# Shaping a minibinder for a PaaI family thioesterase

How does a small protein hold on to a surface where much of what is on offer is backbone? Our site, on a PaaI family thioesterase from an Acidobacteriota bacterium, combines a strand edge, a glycine-rich helix tip and a few aromatic rings. A partner has to satisfy polar backbone groups while fitting against nonpolar patches.

The target sequence: MPSVPSASPAVSFPDCYVCGAANERGLHVMFSEHPAGGARAEYAARPEHVGWPEVIHGGLLFTLMDEAVAWAVIYAGLHGVTAKAEVRFREPARVGMKLVIRGWLVDPGRRLVRARAEAREGGEDGRVVAEMDAVMAITRG

The starting binder, 75 residues long: GRRRRRVVVPAETADGPEIVEVELPDAPDEIIRQLREQLRRAPDPESRRELLIQAAAAAAQPIPDGRVTVTVRRA

The predicted pose of the binder on its target:
Amino acid sequence: MPSVPSASPAVSFPDCYVCGAANERGLHVMFSEHPAGGARAEYAARPEHVGWPEVIHGGLLFTLMDEAVAWAVIYAGLHGVTAKAEVRFREPARVGMKLVIRGWLVDPGRRLVRARAEAREGGEDGRVVAEMDAVMAITRG
Amino acid sequence: GRRRRRVVVPAETADGPEIVEVELPDAPDEIIRQLREQLRRAPDPESRRELLIQAAAAAAQPIPDGRVTVTVRRA
């Protein structure tokens, strides 16, 4: 069965590279709503996802964190797009590593909402591999 | 300065034309030049946004506390 976000009834992205169940070549990384707010997913670093030798491509980490903040917006009952994102790479994400990706809203606003994301090794309290500070432009209001 | 660490490309999306700006404050000049050349060789305008973000993030990744900032604006 495809993974479905919580009670957001009309939101489906079947061809999404990150989460889409119908995208045969996608990552199939499934986000769920975190009890403390925002979005959470797990990702296992696979050999076909490398950029630098044995290191998961930085663009893929960017994409995972961007998806996390997008789902955090959706779980907050909003529609938005990423207007700005700053990513900082703290540690290499190596093949075989398991990452927990979290995204959450920091400051609610009307048209612009600040969000953050983190990719951590092993669990939600693990070592930070990468982090994102984002500005989300709310497109429905 | 910071202007030299910036790459700007027009992009076309389902929602219309956009301008994608990427900053790589810590990248060597050679990396910036290589990134611009990759973008000139890109086969179509839609792939330039994705190529820019992916290549820029990969370039920042090995720098200690390496950063990449992406800004997307309507054209």
């Amino acid at each position: 069965m495809p993974s479905v976000p919580s009670a957001s009834p009309a939101v489906s992205f079947p061809d999404c590279y990150v989460c889409g169940a119908a995208n045969e070549r996608g990552l199939h990384v499934m986000f769920s709503e975190h009890p403390a707010g925002g979005a959470r997913a797990e990702y296992a670093a696979r050999p076909e996802h490398v950029g630098w030798p044995e290191v998961i491509h930085g663009g893929l980490l960017f994409t995972l964190m961007d998806e996390a903040v997008a789902w955090a917006v959706i779980y907050a009952g909003l529609h938005g797009v990423t207007a700005k994102a700053e990513v900082r790479f703290r540690e290499p994400a190596r093949v075989g590593m398991k990452l927990v990706i979290r995204g959450w809203l920091v400051d609610p606003g009307r048209r612009l909402v600040r969000a953050r994301a983190e990719a951590r090794e092993g669990g939600e309290d693990g070592r930070v591999v990468a982090e994102m500070d984002a500005v989300m432009a709310i497109t429905r209001g | 300065g910071r202007r030299r660490r910036r790459v700007v490309v027009p992009a076309e999306t389902a929602d219309g034309p956009e301008i994608v700006e990427v900053e790589l404050p810590d990248a060597p000049d050679e990396i910036i030049r290589q990134l611009r050349e990759q973008l000139r060789r890109a086969p179509d305008p839609e792939s330039r946004r994705e190529l820019l973000i992916q290549a820029a993030a990969a370039a920042a990744q090995p720098i200690p506390d390496g950063r990449v900032t992406v800004t997307v604006r309507r054209a």

Every structure and outcome here is a prediction, with no affinity measurement behind it.

The binder's second helix lies against the target's W52, G58, G59, F62 and F89. After a loop, its third strand pairs with the target strand running from A83 to F89. All mutations are in the binder, and each mutant is built on the running best and compared with it.

## A60G, V68I and T69S

What happens if we combine A60G in the helix with V68I and T69S in the strand? The mutant comes out far behind in the prediction, with no reliable pose. Originally A60 touches target F89, V68 touches target F62, and T69 meets target K84 and E86. Glycine may loosen the helix and serine the strand, but we cannot separate the three mutations.

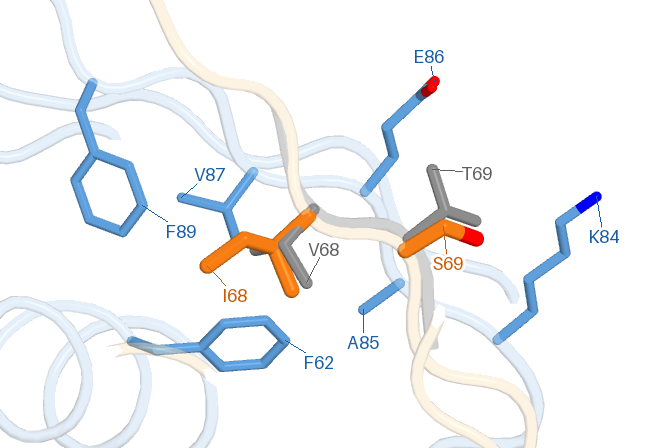
V68I and T69S near target F62, E86 and V87, with old side chains gray, new ones orange and target residues blue. Here and below, any dashes link polar atoms that lie close in one sampled model; some don't hold up in repeat predictions, and the text doesn't count them.

## Q54F

What does Q54F, an aromatic ring on the helix, do? Predicted affinity increases, and this becomes the running best. The glutamine rests only on target G59, whereas phenylalanine also reaches target H57 and L60. Glycine leaves the backbone exposed, so a flat, nonpolar ring probably covers this patch well.

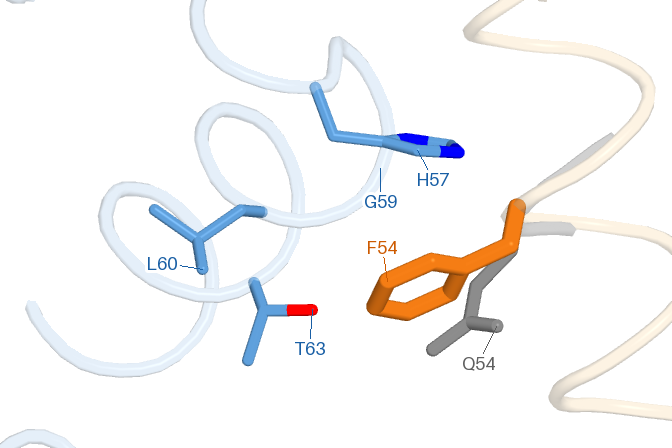
Q54F with target H57, G59, L60 and T63.

## V68A

And if V68A trims a strand side chain to a methyl group? Predicted affinity decreases sharply. The backbone hydrogen bond to target V87 survives, but binder A57 loses contact with target G58. Valine's bulk and preference for strands may help hold strand and helix in place together.

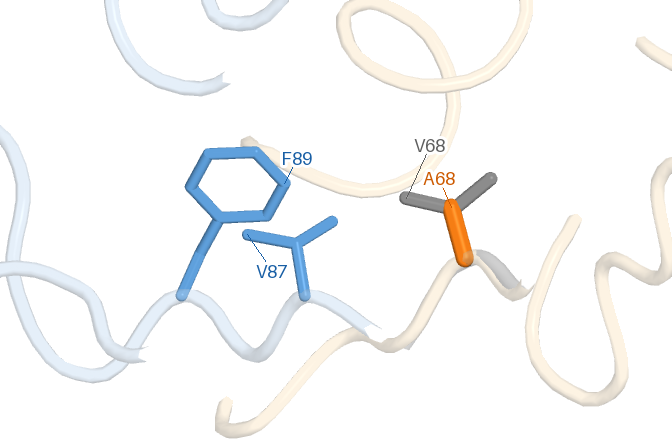
V68A beside target V87 and F89.

## R49K, F54H and I63M

How do R49K and F54H in the helix fare alongside I63M in the loop? The predicted effect is strongly negative. Binder positions 49 and 63 have no lasting target contact before or after. Histidine keeps target G59 and hydrogen-bonds to target T63, but gives up target H57 and L60. On the strand, binder R67 gains a salt bridge to target E86 as binder T69 stops packing there. Lost nonpolar coverage at 54 is a plausible cause, though it is not isolated.

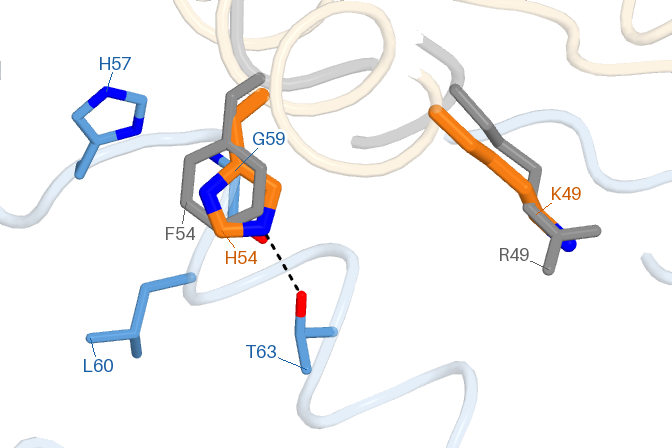
F54H and R49K, with target H57, G59, L60 and T63.

## A57Q

What comes of A57Q, a longer, polar side chain on the helix? Predicted affinity is much lower, and no dependable pose emerges. Alanine sits against target G58 and F89, where there is probably too little room for glutamine.

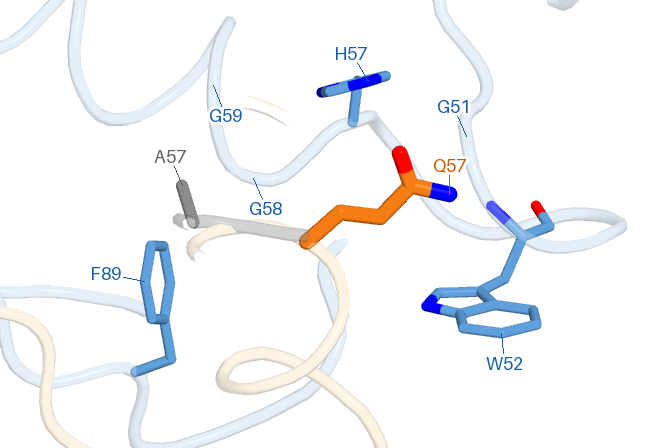
A57Q among target W52, G58, G59 and F89.

## R67Y and V70R

Suppose R67Y removes one arginine from the strand while V70R adds another: what follows? The mutant falls far behind in the prediction and has no convincing placement. Binder R67 lies against target R88, so tyrosine might relieve repulsion between like charges. But binder V70 packs on target F62, a nonpolar contact likely to suit arginine poorly. Neither mutation is tested alone.

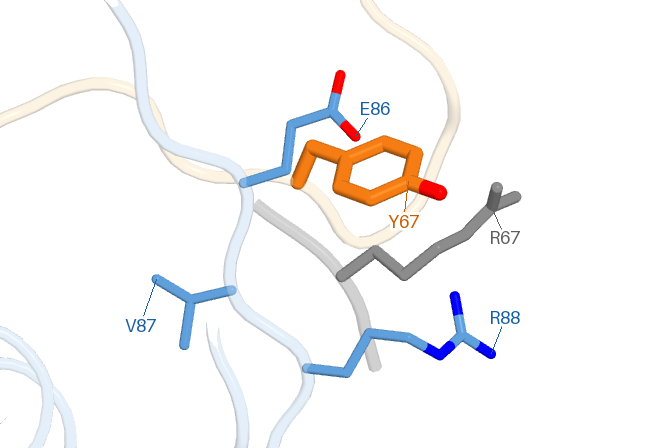
R67Y near target E86, V87 and R88.

## T69N

What about T69N, one small polar strand residue for another? Predicted affinity decreases steeply. Threonine packs on target K84 and E86 and hydrogen-bonds to the latter; asparagine retains only the packing on E86. Asparagine also favors strands less than threonine does, which may matter as much as the lost contacts.

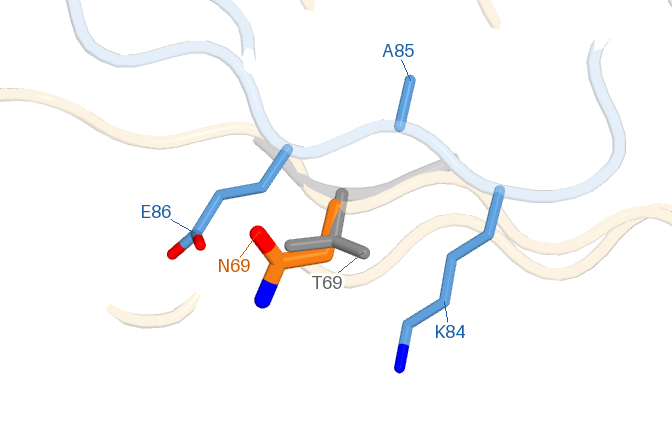
T69N across from target K84, A85 and E86.

## A57I

How does a nonpolar side chain, A57I, compare with the helix's alanine? The predicted effect is large and negative, again without a trustworthy pose. Since both glutamine and isoleucine disrupt the fit against target G58 and F89, size seems a likelier obstacle than polarity.

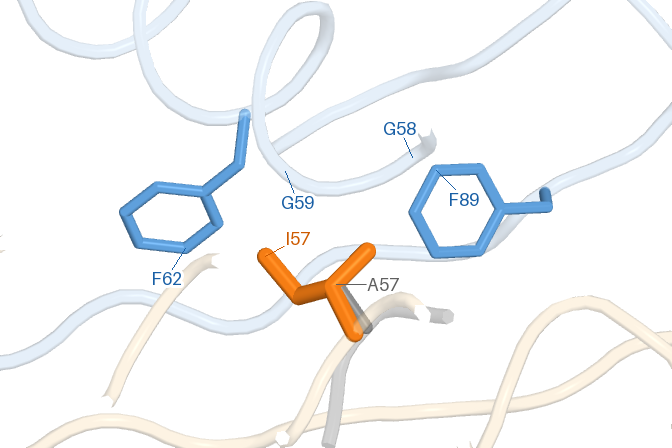
A57I with target G58, G59, F62 and F89.

## V72R

What does V72R do at the far end of the paired strand? Predicted affinity is about the same, so valine stays. Either residue makes just a backbone hydrogen bond with target A83, suggesting room for a long, charged side chain but little reward for it.

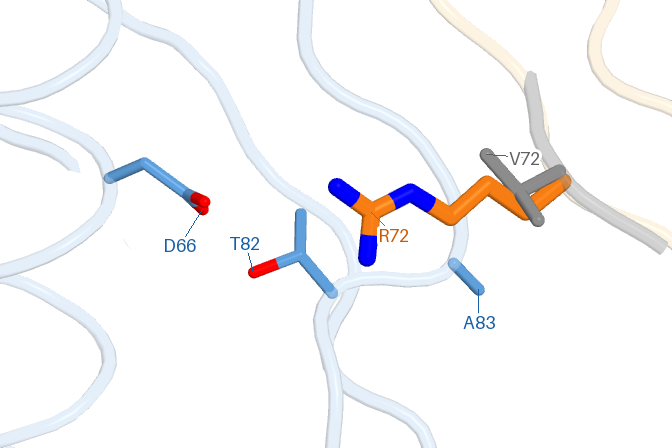
V72R near target D66, T82 and A83.

## A57Q and G66N

What if A57Q is accompanied by G66N in the loop? Predicted affinity is far lower, and the binder's position is uncertain. In the running best, G66 makes a backbone hydrogen bond with target F89. Because A57Q is already so damaging by itself, we learn little about asparagine at 66.

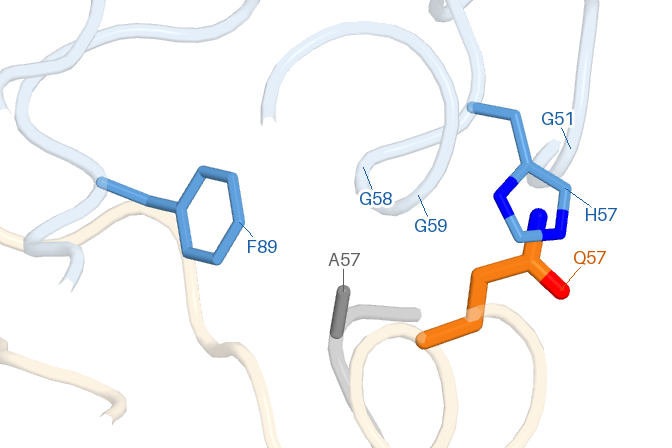
A57Q near target G58, G59 and F89, with the mutant laid onto the earlier design's pose.

## D65L and V70R

Where does D65L in the loop, together with V70R, leave us? Far behind in the prediction, with no settled pose. Leucine cannot make binder D65's salt bridge to target R90, and arginine again replaces the valine touching target F62. V70R is a suspect because it appears in two heavy losses, but its partners could contribute to both.

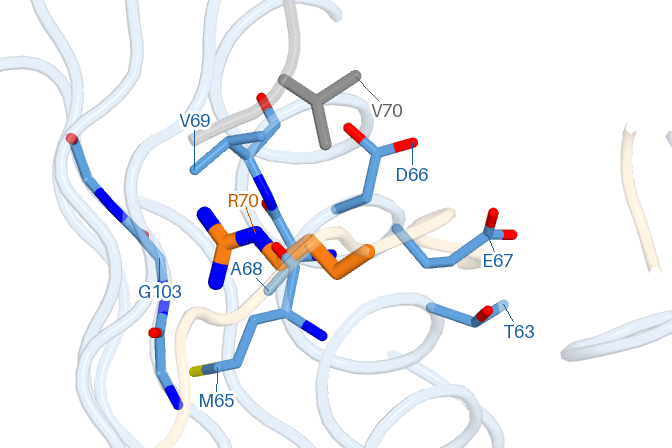
V70R overlaid on the earlier design's pose, near target T63, D66, E67 and R102.

## Q61W

What is the effect of Q61W, near the end of the helix? Predicted affinity decreases greatly, and the model finds no reliable arrangement. Glutamine hydrogen-bonds to the backbone of target I56 and G58 while packing on target G58 and F89. Tryptophan is bulkier and cannot reproduce the amide's pairing of donor and acceptor, so it probably suits neither the space nor the chemistry.

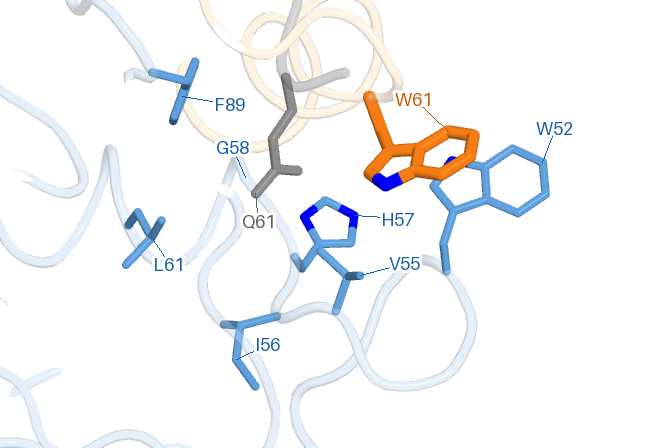
Q61W among target W52, I56, G58 and F89.

## V72I

Does V72I, just one extra carbon on the strand, make a difference? Predicted affinity is higher, and the mutation joins the running best. The only contact is still the backbone hydrogen bond with target A83, so the contacts do not explain the gain.

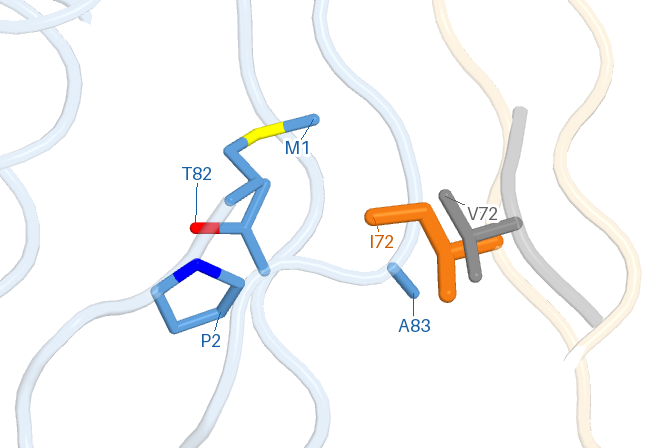
V72I with target M1, P2, T82 and A83.

## A55Q and I63L

What do A55Q in the helix and I63L in the loop bring? The mutant comes out ahead in the prediction, and both are carried forward. Glutamine just grazes target H57, where alanine had no lasting contact, and position 63 still has none. Meanwhile binder D65 loses its salt bridge to target R90, and binder T69 its hydrogen bond to target E86. Those bonds appear dispensable here, but the source of the gain is unclear.

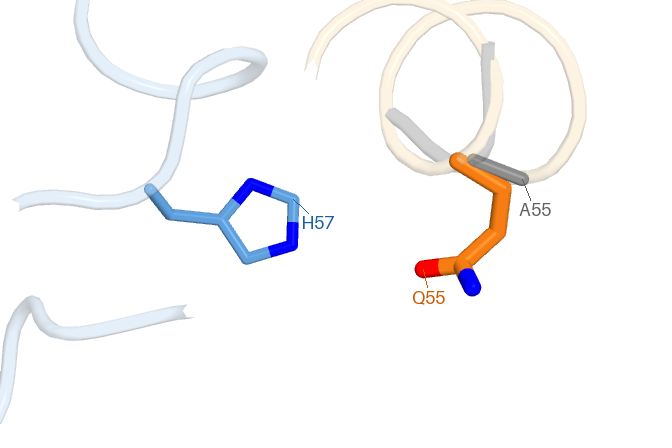
A55Q beside target H57.

## Q61L

How does Q61L, closer to glutamine in size, perform? Predicted affinity is much lower, with no credible pose. Binder Q61 by now packs on target W52 as well as G58 and F89. Leucine could offer packing, but its side chain cannot hydrogen-bond to the backbone of target I56 and G58. Together with Q61W, this points to those bonds as the likely requirement.

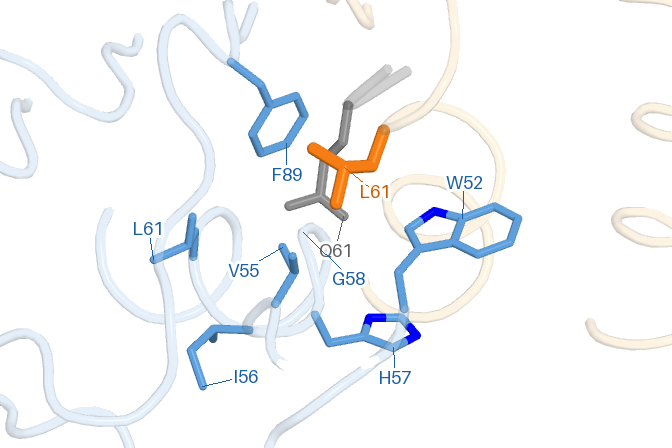
Q61L among target W52, I56, G58 and F89.

## S47E, A58H and P62N

What happens when the helix takes S47E, A58H and P62N at once? The predicted effect is positive, and all three enter the running best. Histidine keeps alanine's backbone hydrogen bond to target W52 and adds packing on target G51, W52 and H57. Asparagine touches target W52 as proline did, position 47 has no steady contact either way, and binder V68 gains packing on target V87. Histidine's wider coverage is an attractive explanation, but the credit belongs to the set.

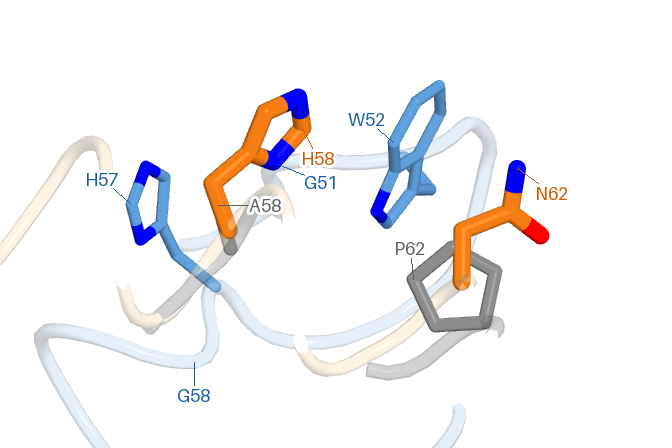
A58H and P62N with target G51, W52, H57 and G58.

## V68W and T69Y

What do two aromatic rings on the strand, V68W and T69Y, do? Predicted affinity is essentially unchanged, and neither is kept. Tryptophan preserves valine's contacts with target V87 and adds target F62 and F89, while binder V70 gains packing on target A85. Tyrosine hydrogen-bonds to target E86 but loses target K84. The strand seems to accommodate this bulk, yet more contacts need not mean a better prediction.

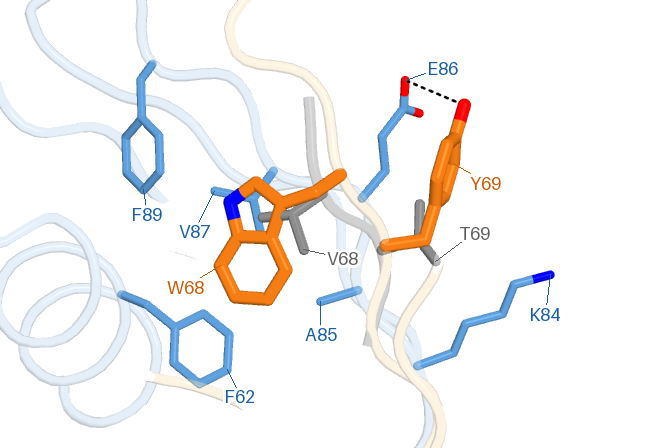
V68W and T69Y with target F62, K84, E86, V87 and F89.

## What this target asks of a binder

The best design overall carries S47E, Q54F, A55Q, A58H, P62N, I63L and V72I. It comes out far ahead of the start in the prediction, with a confidently modelled interface.

Its sequence: GRRRRRVVVPAETADGPEIVEVELPDAPDEIIRQLREQLRRAPDPEERRELLIFQAAHAAQNLPDGRVTVTIRRA

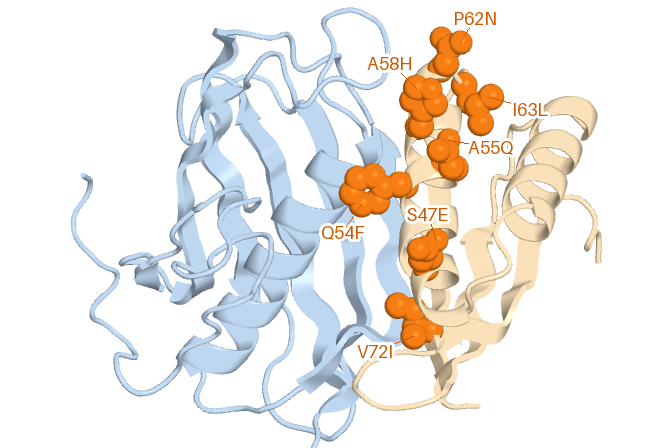
The final complex, with the target pale blue, the binder pale orange and side chains that differ from the start as orange spheres.

On the binder's helix, the predictions favor a nonpolar ring at 54 over target H57, G59 and L60, a small alanine at 57 against target G58 and F89, and glutamine at 61 to bond with the backbone of target I56 and G58. Binder I53 and A60 add packing on target F62 and F89, respectively. Histidine at 58 covers the loop around target W52, though its support comes only from a combined mutant.

Along the binder's loop and strand, they favor backbone pairing from positions 66, 68, 70 and 72 to target F89, V87, A85 and A83. Strand-friendly side chains suit this stretch: valine at 68 and 70, threonine at 69 and isoleucine at 72.

They argue against enlarging 57, replacing the amide at 61 with a hydrophobic group, shrinking 68 to alanine and putting asparagine at 69. Histidine at 54 and arginine at 70 also look best avoided, with less certainty, since each appears only alongside other mutations.